# A nanobody against a bacterial antibiotic biosynthesis monooxygenase

Target, antibiotic biosynthesis monooxygenase (possibly a single domain): MHLPDCIIIKPAETMIKLGLLITLEAKPGKEAEVEAFLKSALPLAQNEPDTINWYATKINANTFGIFDTFIDEQGRQAHLKGPIAAALMAKANDLLIKPPLIEPIDLLVSK

Starting nanobody, numbered sequentially along the chain: QVQLQESGGGLVQPGGSLRLSCAASGTISSLLYAGWYRQAPGKERELVASIALYDYIYYAESVEGRFTISRDNVKNTLYLQMNSLKPEDTAMYYCRDSGWNSWGQGTQVTVSS

All structures and binding outcomes here are computed predictions, not laboratory measurements.

## CDR1 and CDR2 near the target's L80 and K81

Trial 1 makes the change S29T, and predicted affinity decreases. The CDR1 serine only grazes the target's Q77 and K81, and threonine keeps no steady contact. In CDR2, A52 gains the target's M89 while Y54 loses A85. These small shifts do not clearly explain the result, and the starting design remains the parent sequence.

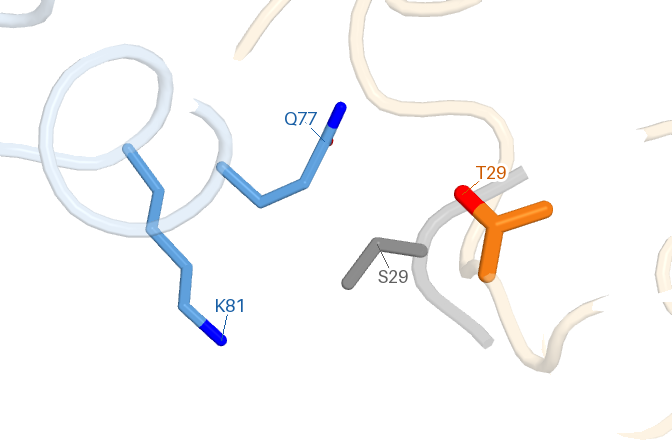
S29T near the target's Q77 and K81, with the old side chain in gray, the new one in orange and target residues in blue. Dashes in these pictures mark polar contacts in a single prediction; a bond that most other predictions lack is treated as absent in the text.

Trial 2, Y33W/Y54W, comes out far behind in the prediction. Y33 in CDR1 hydrogen-bonds to the target's L80 backbone and rests against L80, M89 and I102, while Y54 bonds to the K81 backbone and lies on A85, A86 and M89. With two tryptophans, no reliable binding arrangement emerges. Extra bulk or the missing hydroxyls could be responsible, at either position.

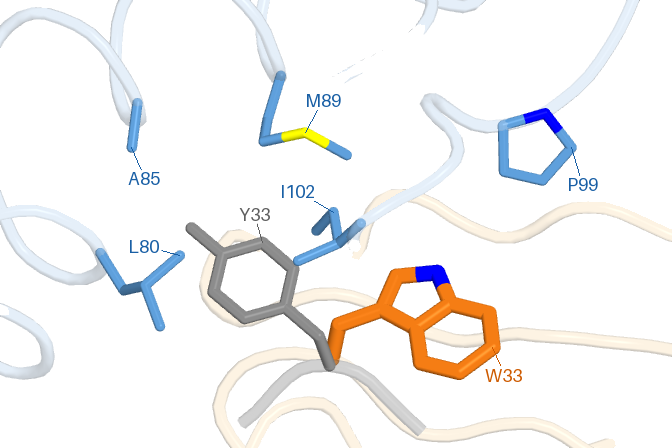
Y33W overlaid on the earlier pose, among the target's L80, A85, M89, P99 and I102.

With L32D in trial 3, predicted affinity decreases sharply. This CDR1 leucine lies against the target's K81, and the aspartate variant cannot be placed with confidence. An acid beside a lysine looks attractive, but this spot may face the lysine's hydrocarbon stem, where a carboxylate would shed water without finding a partner.

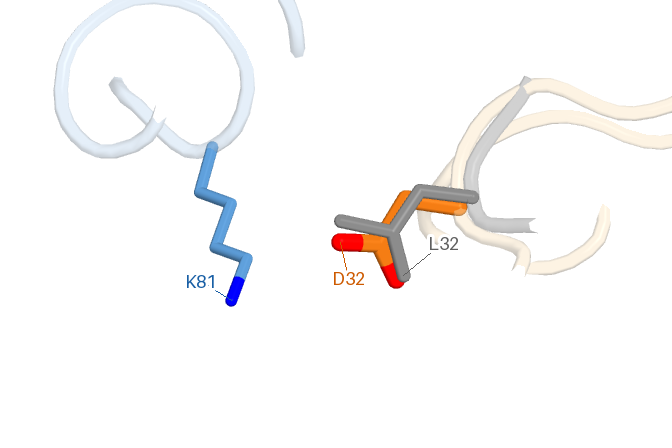
L32D beside the target's K81.

## CDR2 and CDR3 across the target's L80, M89 and P99

Trial 4 combines D55S/G99A, and predicted affinity increases greatly. Position 55 in CDR2 has no steady contact before or after, and position 99 in CDR3 still only brushes the target's Q77, L80 and P104. Nearby, the binder's A52, L53 and Y56 gain the target's M89, A86 and A90 respectively. L53 leaves K81, and Y54 loses both its K81 hydrogen bond and A85.

Removing a charge or stiffening CDR3 may help the loops settle, but the effects cannot be separated. This variant becomes the parent sequence.

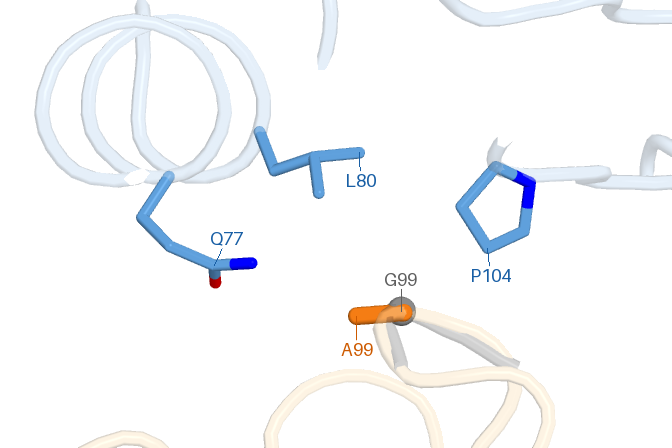
G99A near the target's Q77, L80 and P104.

In trial 5, L53R/A99P falls far behind the parent sequence in the prediction. L53 covers the target's A85, A86 and M89, whereas arginine forms a salt bridge with E103, and the binder's new proline meets L80 and I102. The nanobody now sits in a different pose, so these contacts come with a rearranged interface and apparently fail to make up for the old fit.

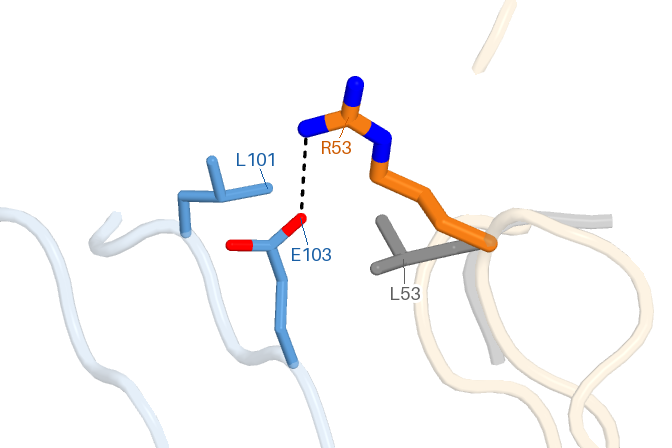
L53R with the target's L101 and E103, the old binder overlaid on the new pose.

Trial 6 introduces Y56F/Y58Q, with a large decrease in predicted affinity. In CDR2, Y56 rests on the target's M89 and A90, and Y58 on P99. The variant has no dependable pose. Aromatic rings pack well against proline, so losing the ring at 58 is a plausible cause, though the missing hydroxyl at 56 may also matter.

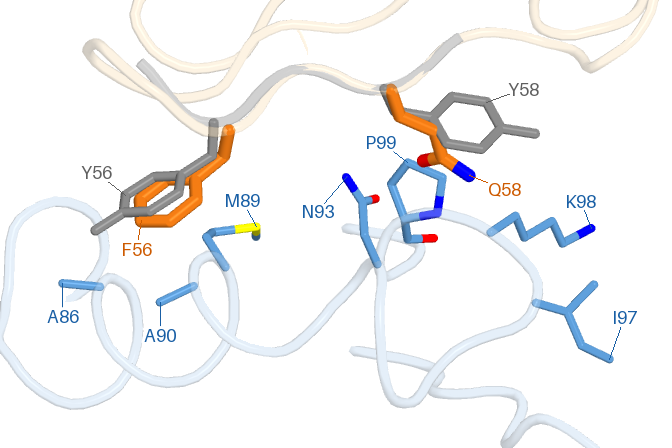
Y56F/Y58Q overlaid on the earlier pose, near the target's M89, A90, N93, K98 and P99.

Predicted affinity also decreases steeply for S50K/R96L in trial 7. S50 in CDR2 and R96 in CDR3 make only glancing contact, with the target's P99 and I102 respectively, yet the variant's placement becomes uncertain. Those contacts explain little. A long, charged lysine may crowd a nonpolar surface, or the arginine may support the nanobody's own loops.

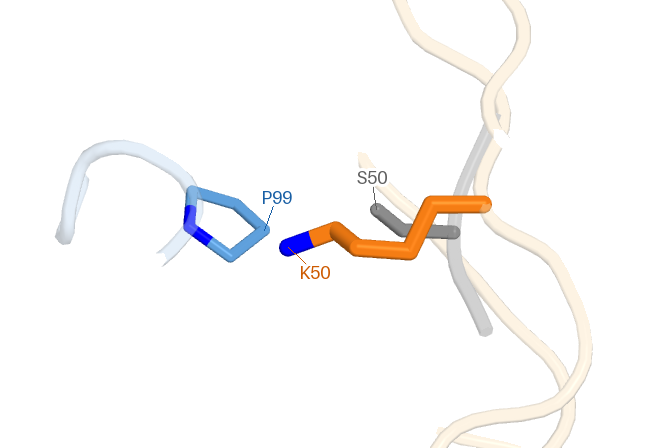
S50K beside the target's P99.

Trial 8, Y33F/Y56Q, lands well behind in the prediction. Phenylalanine cannot form Y33's hydrogen bond to the target's L80 backbone, and glutamine removes the ring that covers M89 and A90. No convincing pose is found, perhaps because two anchoring points weaken at once.

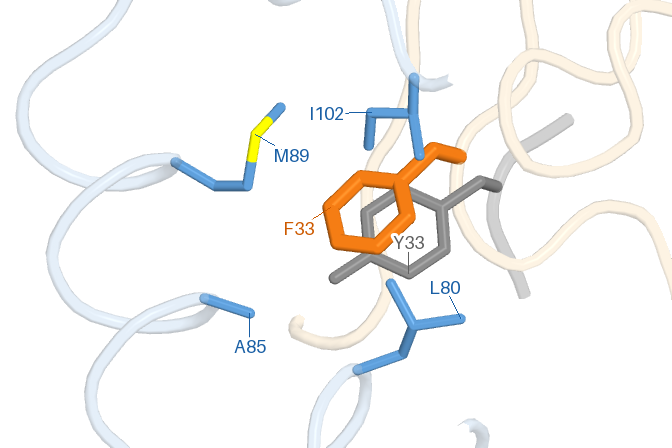
Y33F among the target's L80, A85, M89 and I102.

A52Y/W100Y, in trial 9, comes out ahead in the prediction. A52 touches only the target's M89, while tyrosine spans M89, P99, P100 and I102. In CDR3, Y100 keeps the tryptophan's contacts with E73 and Q77. The binder's Y56 trades the target's A90 for A92, N93 and P99, while Y33 loses M89 and L53 loses A86.

A ring filling the nonpolar space at 52 is the likelier explanation, although neither change is tested alone. Both pass into the parent sequence.

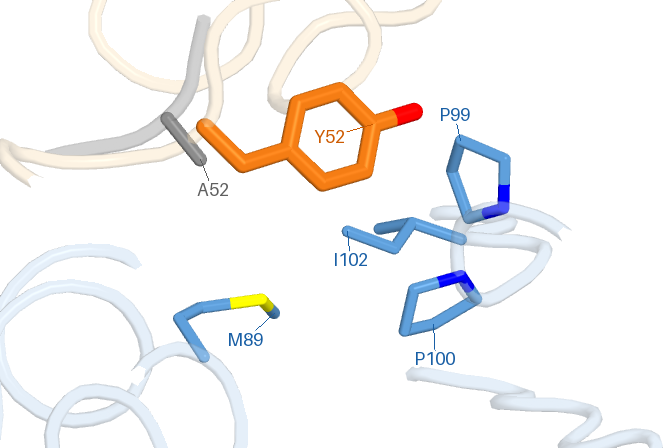
A52Y with the target's M89, P99, P100 and I102.

## CDR2 and its neighbors along the target's A85 to P104

Trial 10 tries S55L, and predicted affinity decreases. Serine now lightly contacts the target's M89 and A90, but leucine finds no steady partner. The binder's Y52 exchanges packing on the target's P100 for a backbone hydrogen bond, Y56 shifts from A92 to A90, L53 loses A85, and Y33 regains M89. The larger side chain seems to disturb the loop without adding contact of its own.

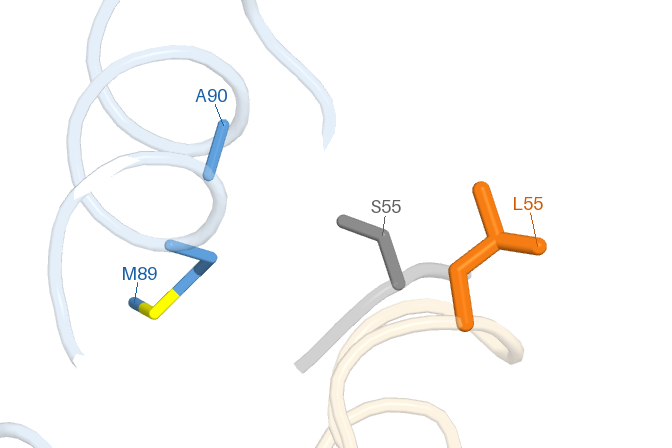
S55L near the target's M89 and A90.

In trial 11, Y58F/N101E brings a large decrease in predicted affinity. Both positions keep their partners: 58 on the target's K98 and P99, and 101, in CDR3, on P104. However, the binder's Y52 loses P100 and Y56 loses A92 and N93, while Y56 gains A90 and Y33 gains M89. The lost hydroxyl or a charge placed against proline could be costly, but the contacts do not settle which.

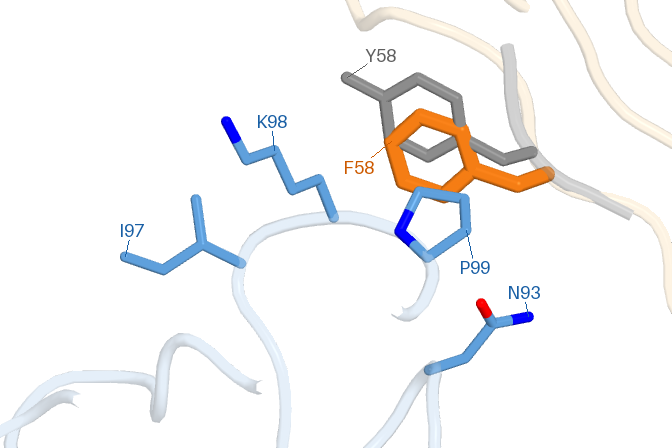
Y58F near the target's N93, I97, K98 and P99.

Trial 12, Y33F/Y52N, trails the parent sequence by a wide margin in the prediction. F33 stays on the target's L80 and I102 and adds M89, but lacks the hydrogen bond. N52 merely skims M89, giving up the tyrosine's broad coverage. The binder's L53 moves from A85 and M89 to K81, and Y100 loses E73. New bonds from Y54 to the target's L80 and G82 backbones evidently do not compensate.

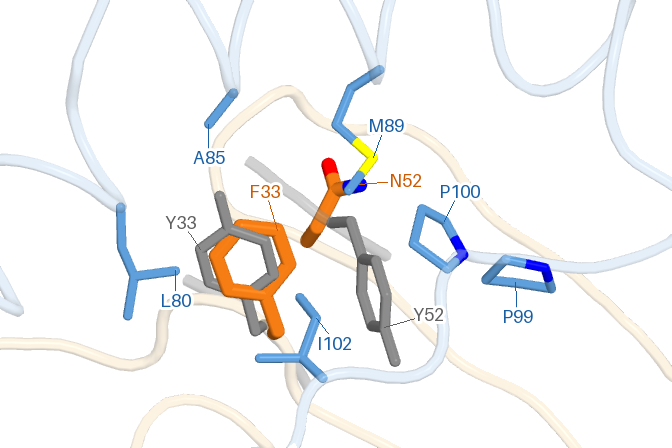
Y33F/Y52N among the target's L80, A85, M89, P99, P100 and I102.

For Y33F/L53V in trial 13, predicted affinity decreases. F33 again keeps its packing without the hydrogen bond, and the shorter valine loosens the hold on the target's A85 and M89. The binder's A99 loses a backbone hydrogen bond to Q77, although Y52 gains a bond to the P100 backbone and Y54 gains packing and a bond at K81. The setback is milder than in trial 12, which fits an important role for the ring at 52.

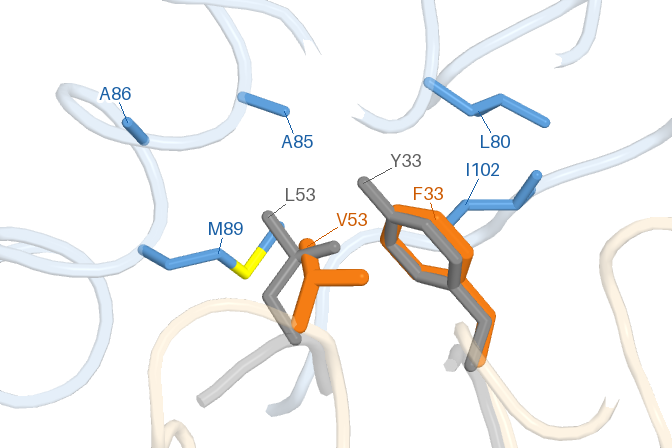
Y33F/L53V among the target's L80, A85, A86, M89 and I102.

Trial 14 pairs Y33D/L53P and comes out far behind in the prediction. The parent residues cover the target's L80, I102, A85 and M89, and the variant yields no trustworthy pose. Aspartate brings charge to a greasy patch and proline restricts the CDR2 backbone, so either could be disruptive.

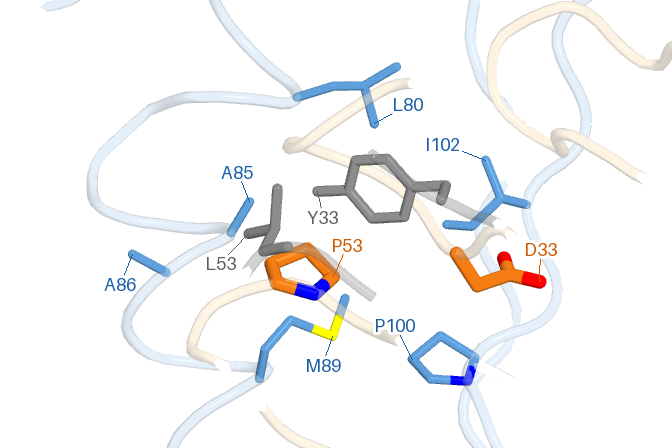
Y33D/L53P overlaid on the earlier pose, near the target's L80, A85, M89 and I102.

## The loops around the target's K81, M89 and Q77

With I28D in trial 15, predicted affinity increases. The CDR1 isoleucine has no steady contact, whereas aspartate forms a salt bridge with the target's K81, and no other contacts change. Unlike position 32, position 28 appears well placed to meet the lysine's charged tip. I28D joins the parent sequence.

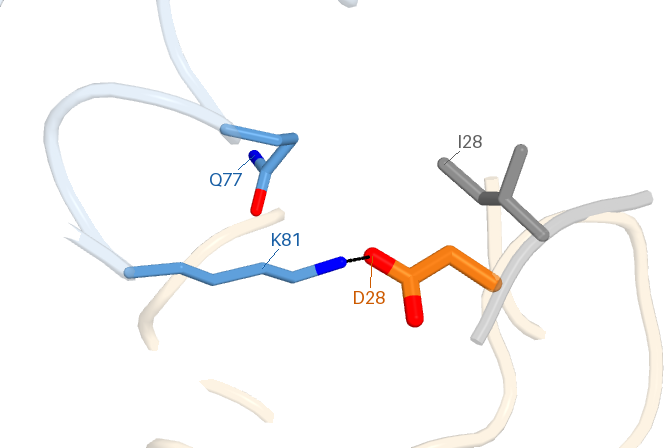
I28D near the target's Q77 and K81.

Trial 16 makes the change Y56V, which falls behind in the prediction. Tyrosine reaches across the target's M89, A92, N93 and P99, but valine retains only M89. The binder's Y52 also loses P100, and L53 loses A85. A short, branched side chain seems unable to bridge the target's helix and the loop beside it.

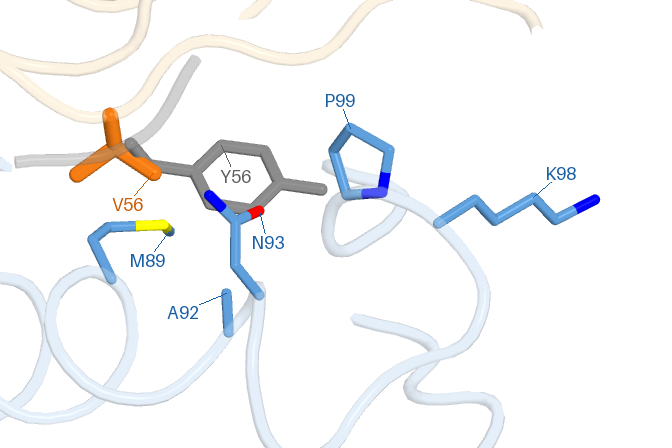
Y56V near the target's M89, A92, N93, K98 and P99.

L32A, in trial 17, leaves predicted affinity essentially unchanged. Alanine keeps only a faint contact with the target's K81, while the binder's S30 gains a hydrogen bond to that lysine. Leucine's bulk therefore looks dispensable, which suggests that charge caused the trouble in trial 3, though that trial has a different parent sequence. L32 is retained.

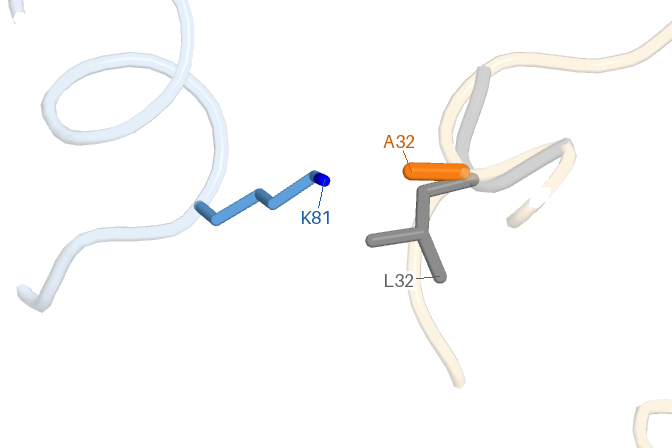
L32A beside the target's K81.

In trial 18, Y33R decreases predicted affinity dramatically. The tyrosine bonds to the target's L80 backbone and packs against L80 and I102, and with arginine the binding arrangement is unresolved. Arginine can donate hydrogen bonds, but its charge and flexibility probably suit this nonpolar site poorly.

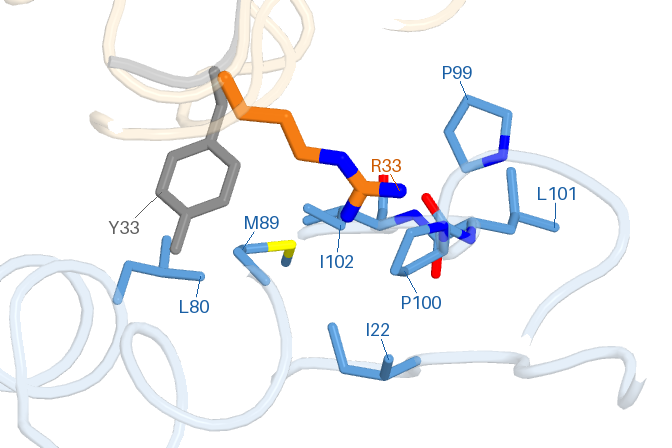
Y33R overlaid on the earlier pose, with the target's L80, M89, P99, P100 and I102 among the residues drawn.

Trial 19, Y56L/A99I, comes out far behind in the prediction. Leucine keeps the target's M89, A92 and P99 but loses N93. Isoleucine packs against L80, and the backbone hydrogen bond from position 99 to Q77 disappears. The binder's D28 also loses its salt bridge, Y58 loses K98, and Y100 loses E73. Losses across all three loops suggest that bulk at 99 shifts the nanobody, though Y56L may contribute.

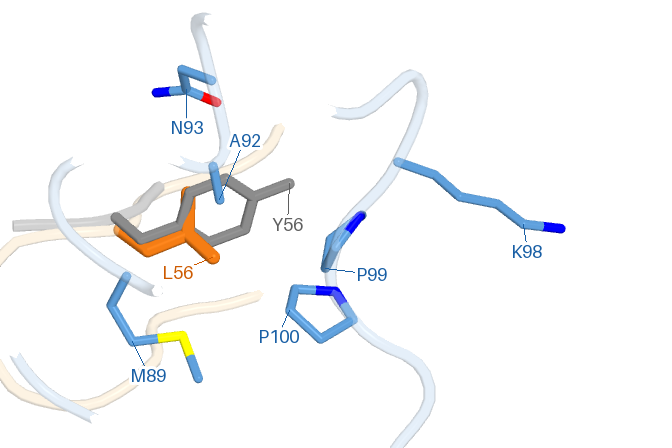
Y56L near the target's M89, A92, N93, K98, P99 and P100.

## The whole interface

The best design is the one from trial 15, carrying I28D/A52Y/D55S/G99A/W100Y. It comes out far ahead of the start in the prediction, with a confidently modelled interface.

Final sequence: QVQLQESGGGLVQPGGSLRLSCAASGTDSSLLYAGWYRQAPGKERELVASIYLYSYIYYAESVEGRFTISRDNVKNTLYLQMNSLKPEDTAMYYCRDSAYNSWGQGTQVTVSS

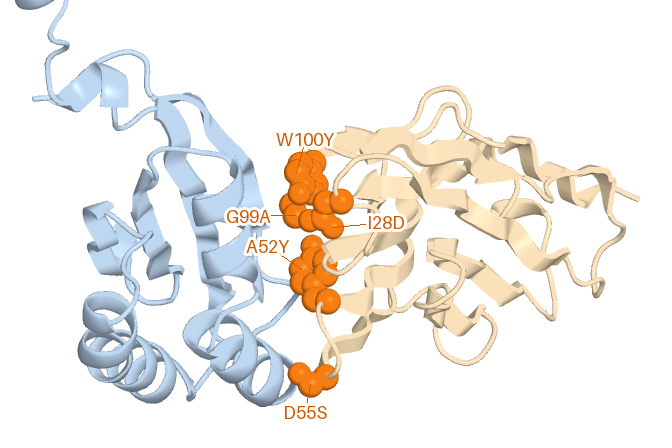
The final complex, with the target in pale blue, the binder in pale orange and the side chains that differ from the start as orange spheres.

The predictions favor aromatic coverage of the target's nonpolar surface at L80, M89, P99 and I102. On the binder, Y33 combines packing with a hydrogen bond to the L80 backbone, and every variant replacing it falls behind, although only Y33R is tested alone. Y52 spans M89 to I102, Y56 bridges the helix and P99, and Y58 covers K98 and P99. L53 and the framework's L47 add aliphatic contact with A85 and M89, and with P99, respectively.

Around this core, the predictions favor an acid at binder position 28 to pair with the target's K81, and small residues at 55 and 99, where serine bonds to the A90 backbone and alanine's backbone bonds to Q77. Y100 lies on the target's E73 and Q77, N101 lies on P104, and position 32 accepts leucine or alanine.

The predictions argue against aspartate at 32, charge at 33, a short side chain at 56, leucine at 55 and threonine at 29. On the weaker evidence of paired changes, they also disfavor charge at 50, 53 or 101, loss of the rings at 52 or 58, and a side chain larger than alanine at 99.